Biochemist: How does a binder grip a site where positively charged arginines surround exposed hydrophobic side chains? The target is the ribonuclease P protein component from Betaproteobacteria, and the binder is a 67-residue minibinder.

Target: MTSLTPARIRGSAHYRLRGTGAFEAVFRAGRRIDGRFLQLVAAPALRSPGRVGYVIGGKAIPRAVDRNRLRRRLRETLRAARPAIAIYDVIVRVKGAVATGEIHAAAAEGPVLVEKLLAARIP

Starting design: SKEELGEEVLKILKKAEETGEGHEEAAEEAKSMLRKAGYVVPLDEAENDEDAVTELALITLSIMYDQ

Computed backbone of the complex, before any changes:
């Protein structure tokens, strides 16, 4: 029985967007897809495979347990969207305040926004 | 302004990235600058000083592009 897949062991670190220039490129020119709680900002990946950054601010979500819950859900969403989403460098950000009772609703936007991003590309 | 603050913070972080050294000092200064301006700066994912610089850069850019 395999305890882990190679991709899952190294998934977050392997797919972590790094470098100020990479972040700037996404924020400056990326396509924005908005939900009520979340925004995806996506630009064509600079290097294959595309990587992901998460911005879950302490002002928006003051409690670490809530931020960790949301981040875990979003990582699962982005992982499930591979390899299709790997053509993009993606930043997932929380737009405004998310109450503890709203964390599930915010997380549920992840798959919806990913589907919108993938549907907009030329097939 | 948040744009001017962001530019100053990014300058510090970019220098550490470019030189490959001074990450601890850059991260501490960036955190101090952002916190003095009233931002809550949790580094939930950073496992070392290089990760901290990376996470701070992303936070700073998110602040600068926040509408």
């Amino acid at each position: 029985m395999t305890s882990l897949t190679p991709a899952r062991i190294r998934g977050s670190a392997h797919y972590r967007l790094r470098g100020t220039g990479a972040f700037e490129a996404v924020f400056r020119a990326g396509r924005r897809i908005d939900g009520r709680f979340l925004q995806l900002v996506a630009a064509p990946a600079l290097r294959s495979p595309g990587r992901v950054g998460y911005v879950i601010g302490g002002k928006a979500i003051p409690r670490a347990v809530d931020r960790n819950r949301l981040r875990r859900r979003l990582r699962e969403t982005l992982r499930a969207a591979r390899p299709a989403i790997a053509i993009y460098d993606v930043i997932v950000r929380v737009k405004g305040a998310v109450a503890t009772g709203e964390i599930h609703a915010a997380a549920a936007e992840g798959p919806v926004l990913v589907e919108k991003l993938l549907a907009a590309r030329i097939p | 302004s948040k744009e001017e603050l962001g530019e100053e913070v990014l300058k510090i972080l970019k220098k550490a990235e470019e030189t490959g050294e001074g990450h601890e000092e850059a991260a501490e200064e960036a955190k101090s600058m952002l916190r003095k301006a009233g931002y809550v700066v949790p580094l939930d994912e950073a496992e070392n000083d290089e990760d901290a610089v990376t996470e701070l850069a992303l936070i700073t850019l998110s602040i600068m592009y926040d509408q």

Structural biologist: It has to cover nonpolar surface while compensating any charged groups it takes out of water. All structures and binding effects here are computed, and none has been checked by experiment.

Biochemist: In the binder, Lys14 rests on target Thr20 and pairs with Glu24, while Asp51 forms salt bridges with target Arg16 and Arg18. Will the target be bound less tightly after K14T+D51Q?

Structural biologist: Yes, less tightly by prediction, so the starting design stays. Thr14 only grazes target Thr20, and Gln51 finds no lasting partner. The lost charge pairs probably matter, though neither mutation can be singled out.

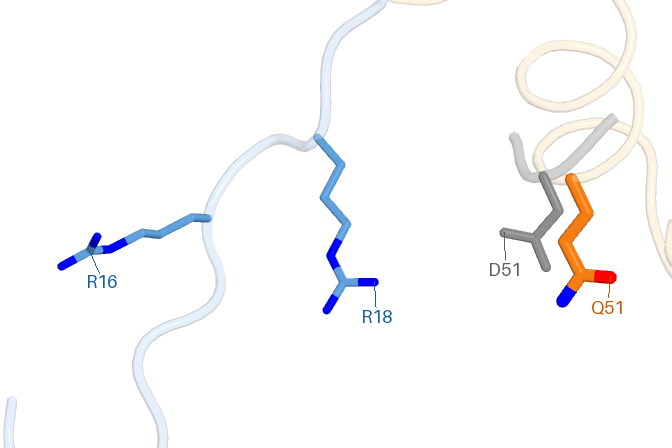
D51Q beside target Arg16 and Arg18, with the old side chain gray, the new one orange and target residues blue. Here and below, any dashes link polar atoms that lie close in one sampled model; the text counts only contacts that most of the models share.

Biochemist: Binder Leu10, in the first helix, just brushes target Thr20 and Glu24. Could L10N weaken the interaction?

Structural biologist: Yes, it is predicted to, so leucine stays. Asn10 still brushes Thr20, but binder Ser62 loses its backbone hydrogen bond to target Arg93. Asparagine, polar and a poor helix former, may unsettle the binder's own packing.

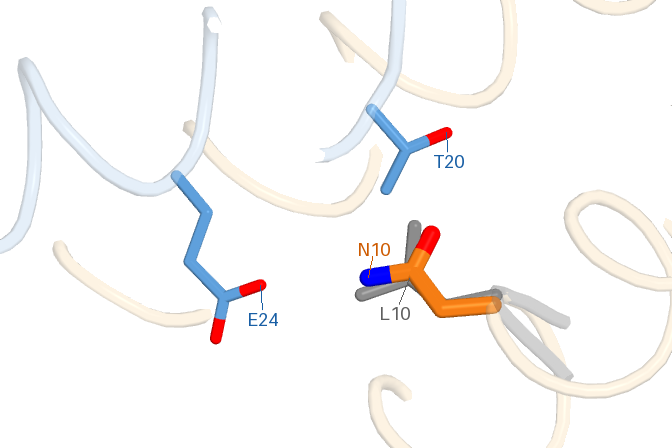
L10N near target Thr20 and Glu24.

Biochemist: In the binder's loop, Pro42 lies against target Gly58 and Arg67, while Glu45 touches target Arg71 and pairs with Arg75. Which direction does binding move with P42T+E45Q?

Structural biologist: Upward in the model, making this the best design so far. Thr42 keeps the Arg67 contact. Gln45 stays against target Arg71 and hydrogen-bonds to Arg75 and the Tyr54 backbone. Its amide can donate a hydrogen bond as glutamate cannot, but either mutation could be responsible.

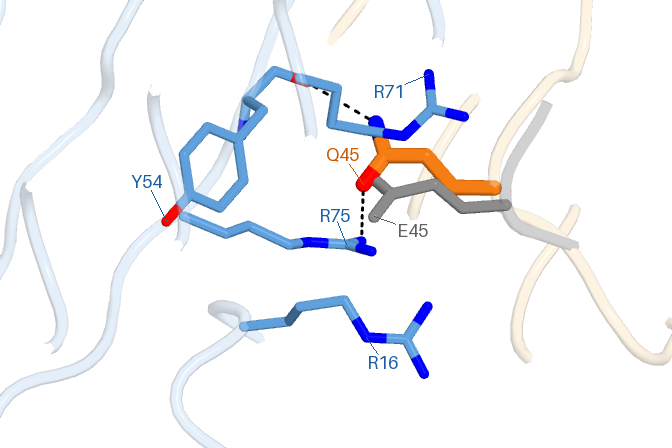
E45Q among target Arg16, Tyr54, Arg71 and Arg75.

Biochemist: Near the binder's end, Asp66 forms a salt bridge with target Arg93. What's the verdict on D66K?

Structural biologist: Neutral. Predicted binding is about the same, and aspartate stays. Lys66 hardly meets Arg93. Perhaps a salt bridge on a mobile chain end is worth little, and lysine can turn away.

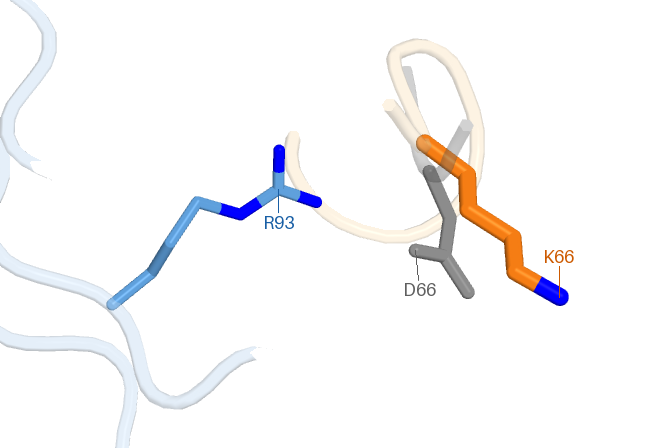
D66K beside target Arg93.

Biochemist: Binder Leu13 grazes target Thr20, and Leu61, in the binder's third helix, contacts target Phe23, Glu24 and Phe27. Imagine adding only L13Y+L61F. How would affinity compare?

Structural biologist: Higher predicted affinity, so both mutations carry forward. Tyr13 remains marginal, while Phe61 keeps leucine's partners and adds target Thr20. The ring plausibly suits the target's two phenylalanines, though this variant doesn't isolate it. Binder Lys14 loses its salt bridge to target Glu24.

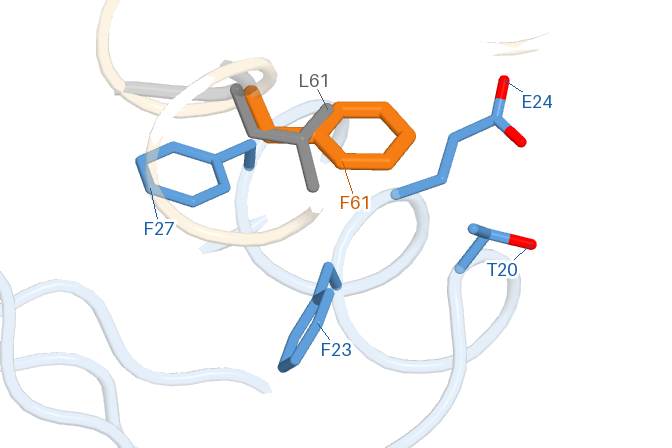
L61F against target Thr20, Phe23, Glu24 and Phe27.

Biochemist: Asp44, in the binder's loop, pairs with target Arg67. Will the target be held less tightly after D44A?

Structural biologist: Yes, far less tightly in the prediction, so aspartate stays. Ala44 offers only a backbone hydrogen bond to target Arg71, and binder Gln45 loses its bond to the target Tyr54 backbone. These arginines seem to need a negative partner.

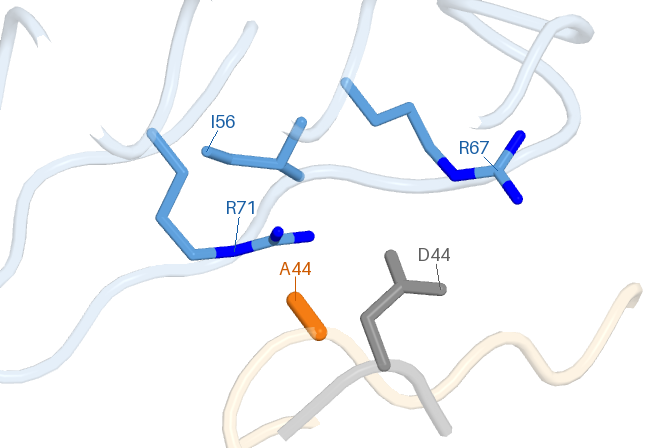
D44A near target Ile56, Arg67 and Arg71.

Biochemist: Binder Tyr13 scarcely reaches target Thr20. Could Y13W weaken the interaction?

Structural biologist: Yes, a large weakening is expected, and the variant is dropped. Trp13 reaches target Gly19, Thr20 and Phe23, but binder Lys14 and Glu17 lose contacts with Thr20, including a hydrogen bond to its backbone. The bulky indole apparently gains its contacts by displacing its neighbours.

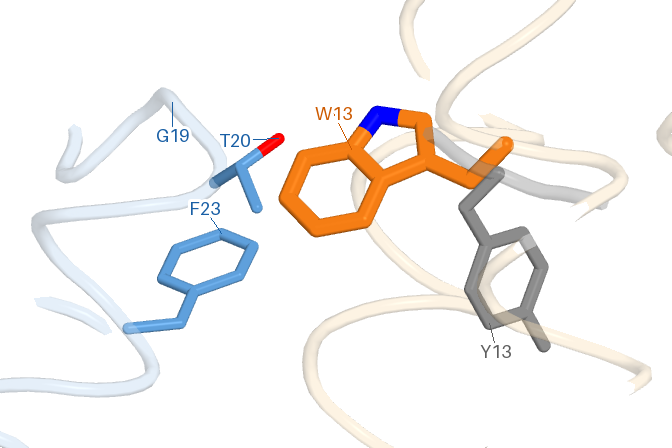
Y13W beside target Gly19, Thr20 and Phe23.

Biochemist: On the binder's third helix, Ala57 touches target Phe23, and Leu58 nestles among target Phe23, Phe27, Gly53, Val55 and Ile91. Which way does binding move with A57L+L58Y?

Structural biologist: Sharply downward in the model, so neither is kept. Leu57 adds target Gly19 and Thr20. Tyr58 gains target Tyr54 but loses Phe27 and Ile91, and the binder's loop loses hydrogen bonds to the target backbone. Together, the larger side chains probably overfill this patch.

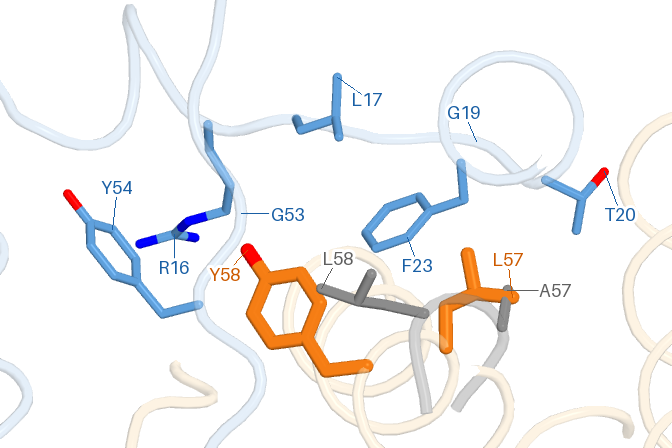
A57L+L58Y with nearby target residues, including Gly19, Thr20, Phe23, Gly53 and Tyr54.

Biochemist: Binder Gln45 touches target Arg71 and hydrogen-bonds to Arg75 and the Tyr54 backbone. Imagine the best design so far with only the reversal Q45E. How would affinity compare?

Structural biologist: Comparable predicted affinity, so glutamine stays. Glu45 trades those hydrogen bonds for salt bridges with target Arg71 and Arg75, apparently an even exchange. That hints that P42T contributed to the earlier gain, although the background has since changed.

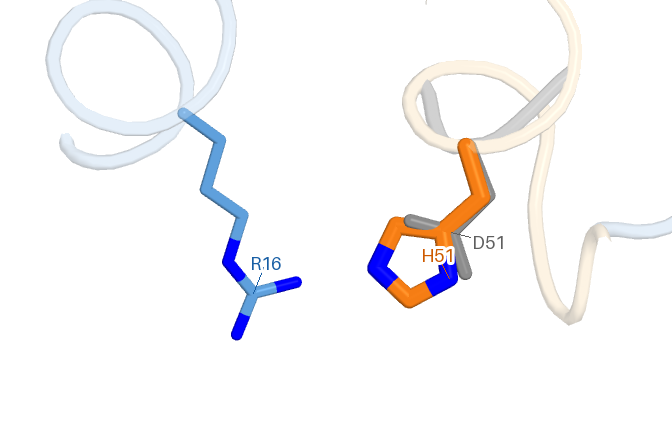
D51H beside target Arg16, with the old binder laid onto the new pose.

Biochemist: That reversal comes just after another variant of the same design. Binder Asp51 pairs with target Arg16 and Arg18, and binder Asp66 with target Arg93. What's the verdict on D51H+D66Q?

Structural biologist: Unfavourable, with much weaker predicted binding, so both aspartates stay. The binder shifts, His51 only hydrogen-bonds to Arg16, Gln66 hardly meets Arg93, and contacts with target Thr20 are lost. Since D66K is tolerated, losing Asp51 is the likelier cause.

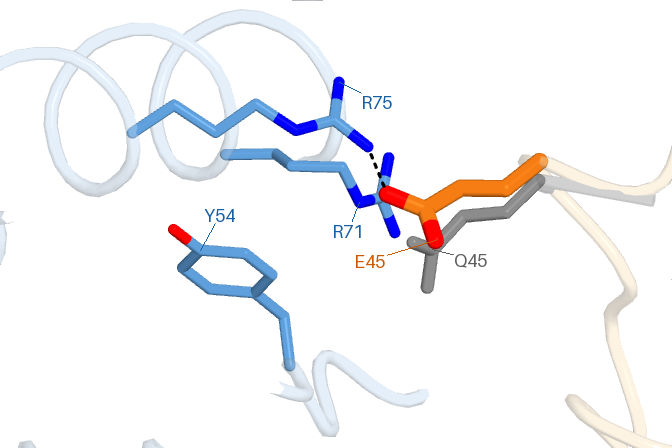
Q45E among target Tyr54, Arg71 and Arg75.

Biochemist: Thr54, in the binder's third helix, lies against target Arg18 and Phe23. Will the target be bound less tightly after T54D?

Structural biologist: No, more tightly by prediction, and this becomes the best design so far. Asp54 keeps both contacts and adds a hydrogen bond to the target Gly19 backbone. A carboxylate is a good acceptor, and the nearby arginine probably favours its charge.

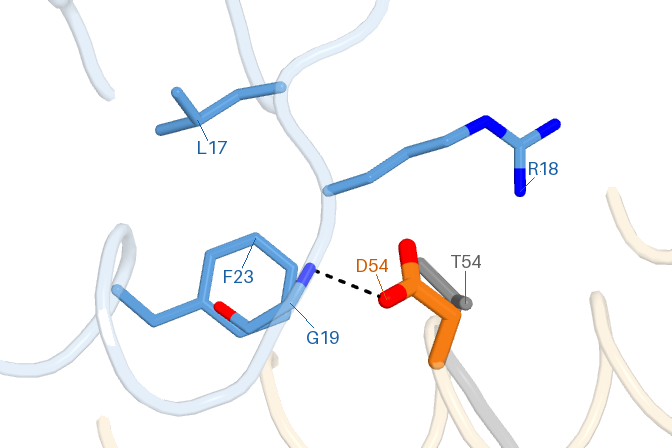
T54D beside target Leu17, Arg18, Gly19 and Phe23.

Biochemist: Binder Asp44 now pairs with target Arg67 and Arg71, and binder Ala57 still touches target Phe23. Could D44R+A57L weaken the interaction?

Structural biologist: Yes, greatly in the model, so neither is kept. Arg44 puts positive charge near target Arg16 and Arg71. Leu57 adds target Thr20, while binder Asp54 loses its bond to target Gly19. Repulsion and crowding could both contribute.

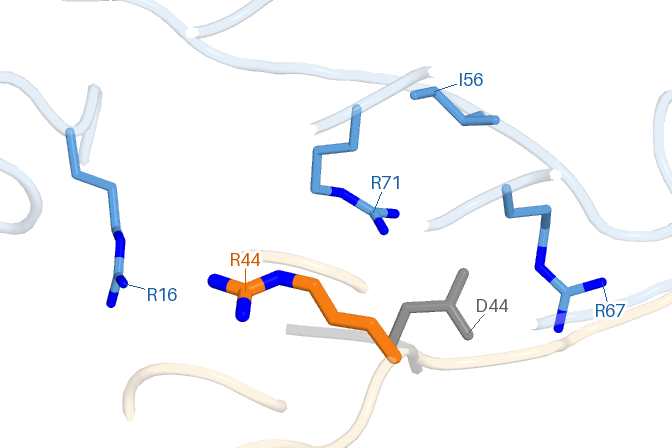
D44R among target Arg16, Ile56, Arg67 and Arg71.

Biochemist: In the binder's loop, Val40 rests on target Gly58 and Lys59, near Asp44 with its salt bridges. Which direction does binding move with V40L+D44E?

Structural biologist: Downward, as computed, and the variant is set aside. Both new residues keep their partners, but binder Thr42 and Gln45 lose hydrogen bonds to the backbone of target Gly58 and Tyr54. Longer side chains may push the loop out of position even with charge preserved.

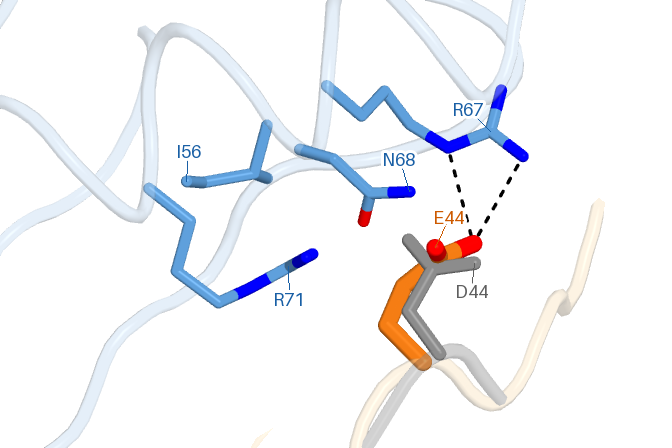
D44E near target Ile56, Arg67, Asn68 and Arg71.

Biochemist: Glu47, in the binder's loop, has no lasting target partner, while binder Asp54 engages target Arg18, Gly19 and Phe23. What's the verdict on E47I+D54G?

Structural biologist: Strongly unfavourable for predicted binding, so neither carries forward. The model cannot place this binder reliably, so contacts offer no explanation. Glycine may destabilise the helix, and losing two acids may reduce attraction to this basic site.

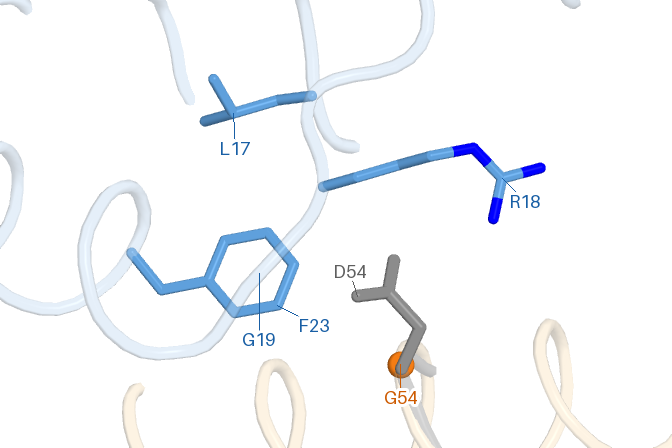
D54G laid onto the earlier design's pose, beside target Leu17, Arg18, Gly19 and Phe23.

Biochemist: Binder Gln45 still meets target Tyr54, Arg71 and Arg75. Imagine a version differing only by Q45D. How would its affinity compare?

Structural biologist: Roughly unchanged in the prediction, and glutamine stays. Asp45 gives up the Tyr54 bond but forms salt bridges with target Arg16 and Arg75. This position seems to have several equivalent ways of finding polar partners.

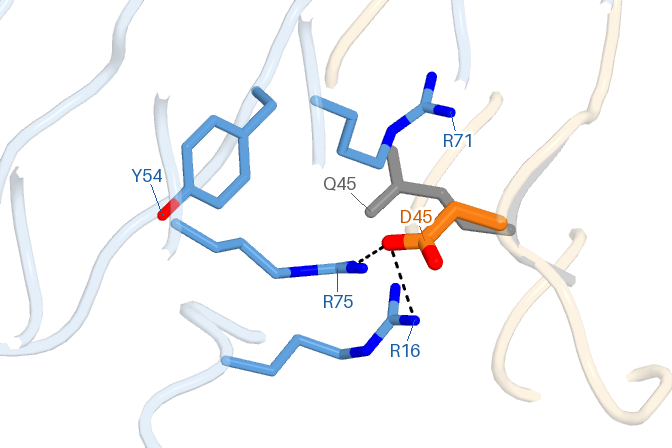
Q45D among target Arg16, Tyr54, Arg71 and Arg75.

Biochemist: Binder Tyr13 still only skims target Thr20. Will the target be bound less tightly after the reversal Y13L?

Structural biologist: No, it is predicted to be bound more tightly, so leucine is kept. Leu13 has no persistent target contact, but binder Lys14 regains its salt bridge with target Glu24. The smaller residue probably leaves its neighbours room, which fits the tryptophan result and suggests that L61F drives the earlier paired gain.

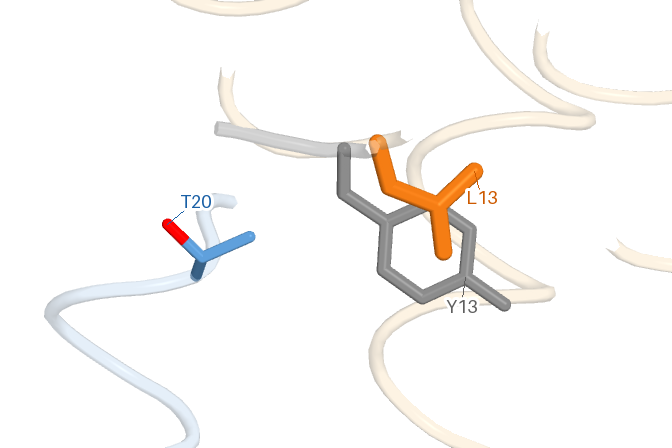
Y13L near target Thr20.

Biochemist: Binder Leu58 sits among target Phe23, Phe27, Gly53, Val55 and Ile91, and binder Tyr65, on the same helix, lies against target Phe27 and Arg28. Could L58F+Y65I weaken the interaction?

Structural biologist: Yes, a large loss is predicted, so neither is kept. Phe58 reaches target Leu17 but leaves Phe27, Gly53 and Ile91, and Ile65 trades target Arg28 for Arg93. A ring may fit position 58 poorly, though both aromatic variants there carry a second mutation.

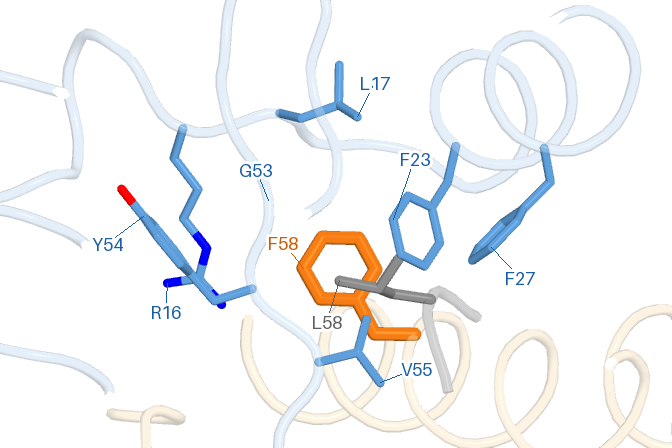
L58F with nearby target residues, including Leu17, Phe23, Phe27, Gly53 and Val55.

Biochemist: Which design is best overall?

Structural biologist: The one carrying P42T+E45Q+T54D+L61F, with far better predicted binding than the start and a confidently modelled interface.

Final design: SKEELGEEVLKILKKAEETGEGHEEAAEEAKSMLRKAGYVVTLDQAENDEDAVDELALITFSIMYDQ

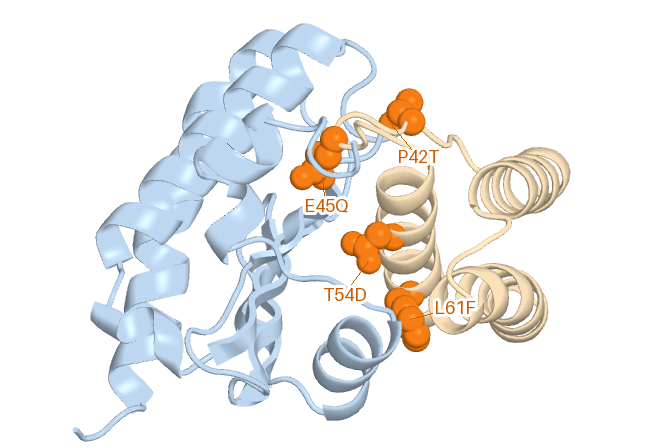
The final complex, with the target pale blue, the binder pale orange and side chains that differ from the start as orange spheres.

Biochemist: So what does this target want from a binder?

Structural biologist: The predictions favour a closely fitted hydrophobic centre with acids around it. Binder Ala57, Leu58, Phe61 and Tyr65 cover the patch around target Phe23 and Phe27. Binder Asp44 pairs with target Arg67 and Arg71, while binder Asp51 and Asp54 engage the target loop at Arg18 and Gly19. Binder Lys14 and Glu17 hold target Glu24 and Thr20, apparently helped by leucines at binder positions 10 and 13. Binder Thr42 rests on target Arg67, position 45 accepts glutamine or either acid, and position 66 tolerates lysine.

They argue against removing the charge at binder position 44, against aromatics at 13 and against asparagine at 10. On the less certain evidence of paired mutations, they also disfavour losing the acids at 51 and 54, lengthening the side chains at 40 and 44, and adding bulk at 57 and 58.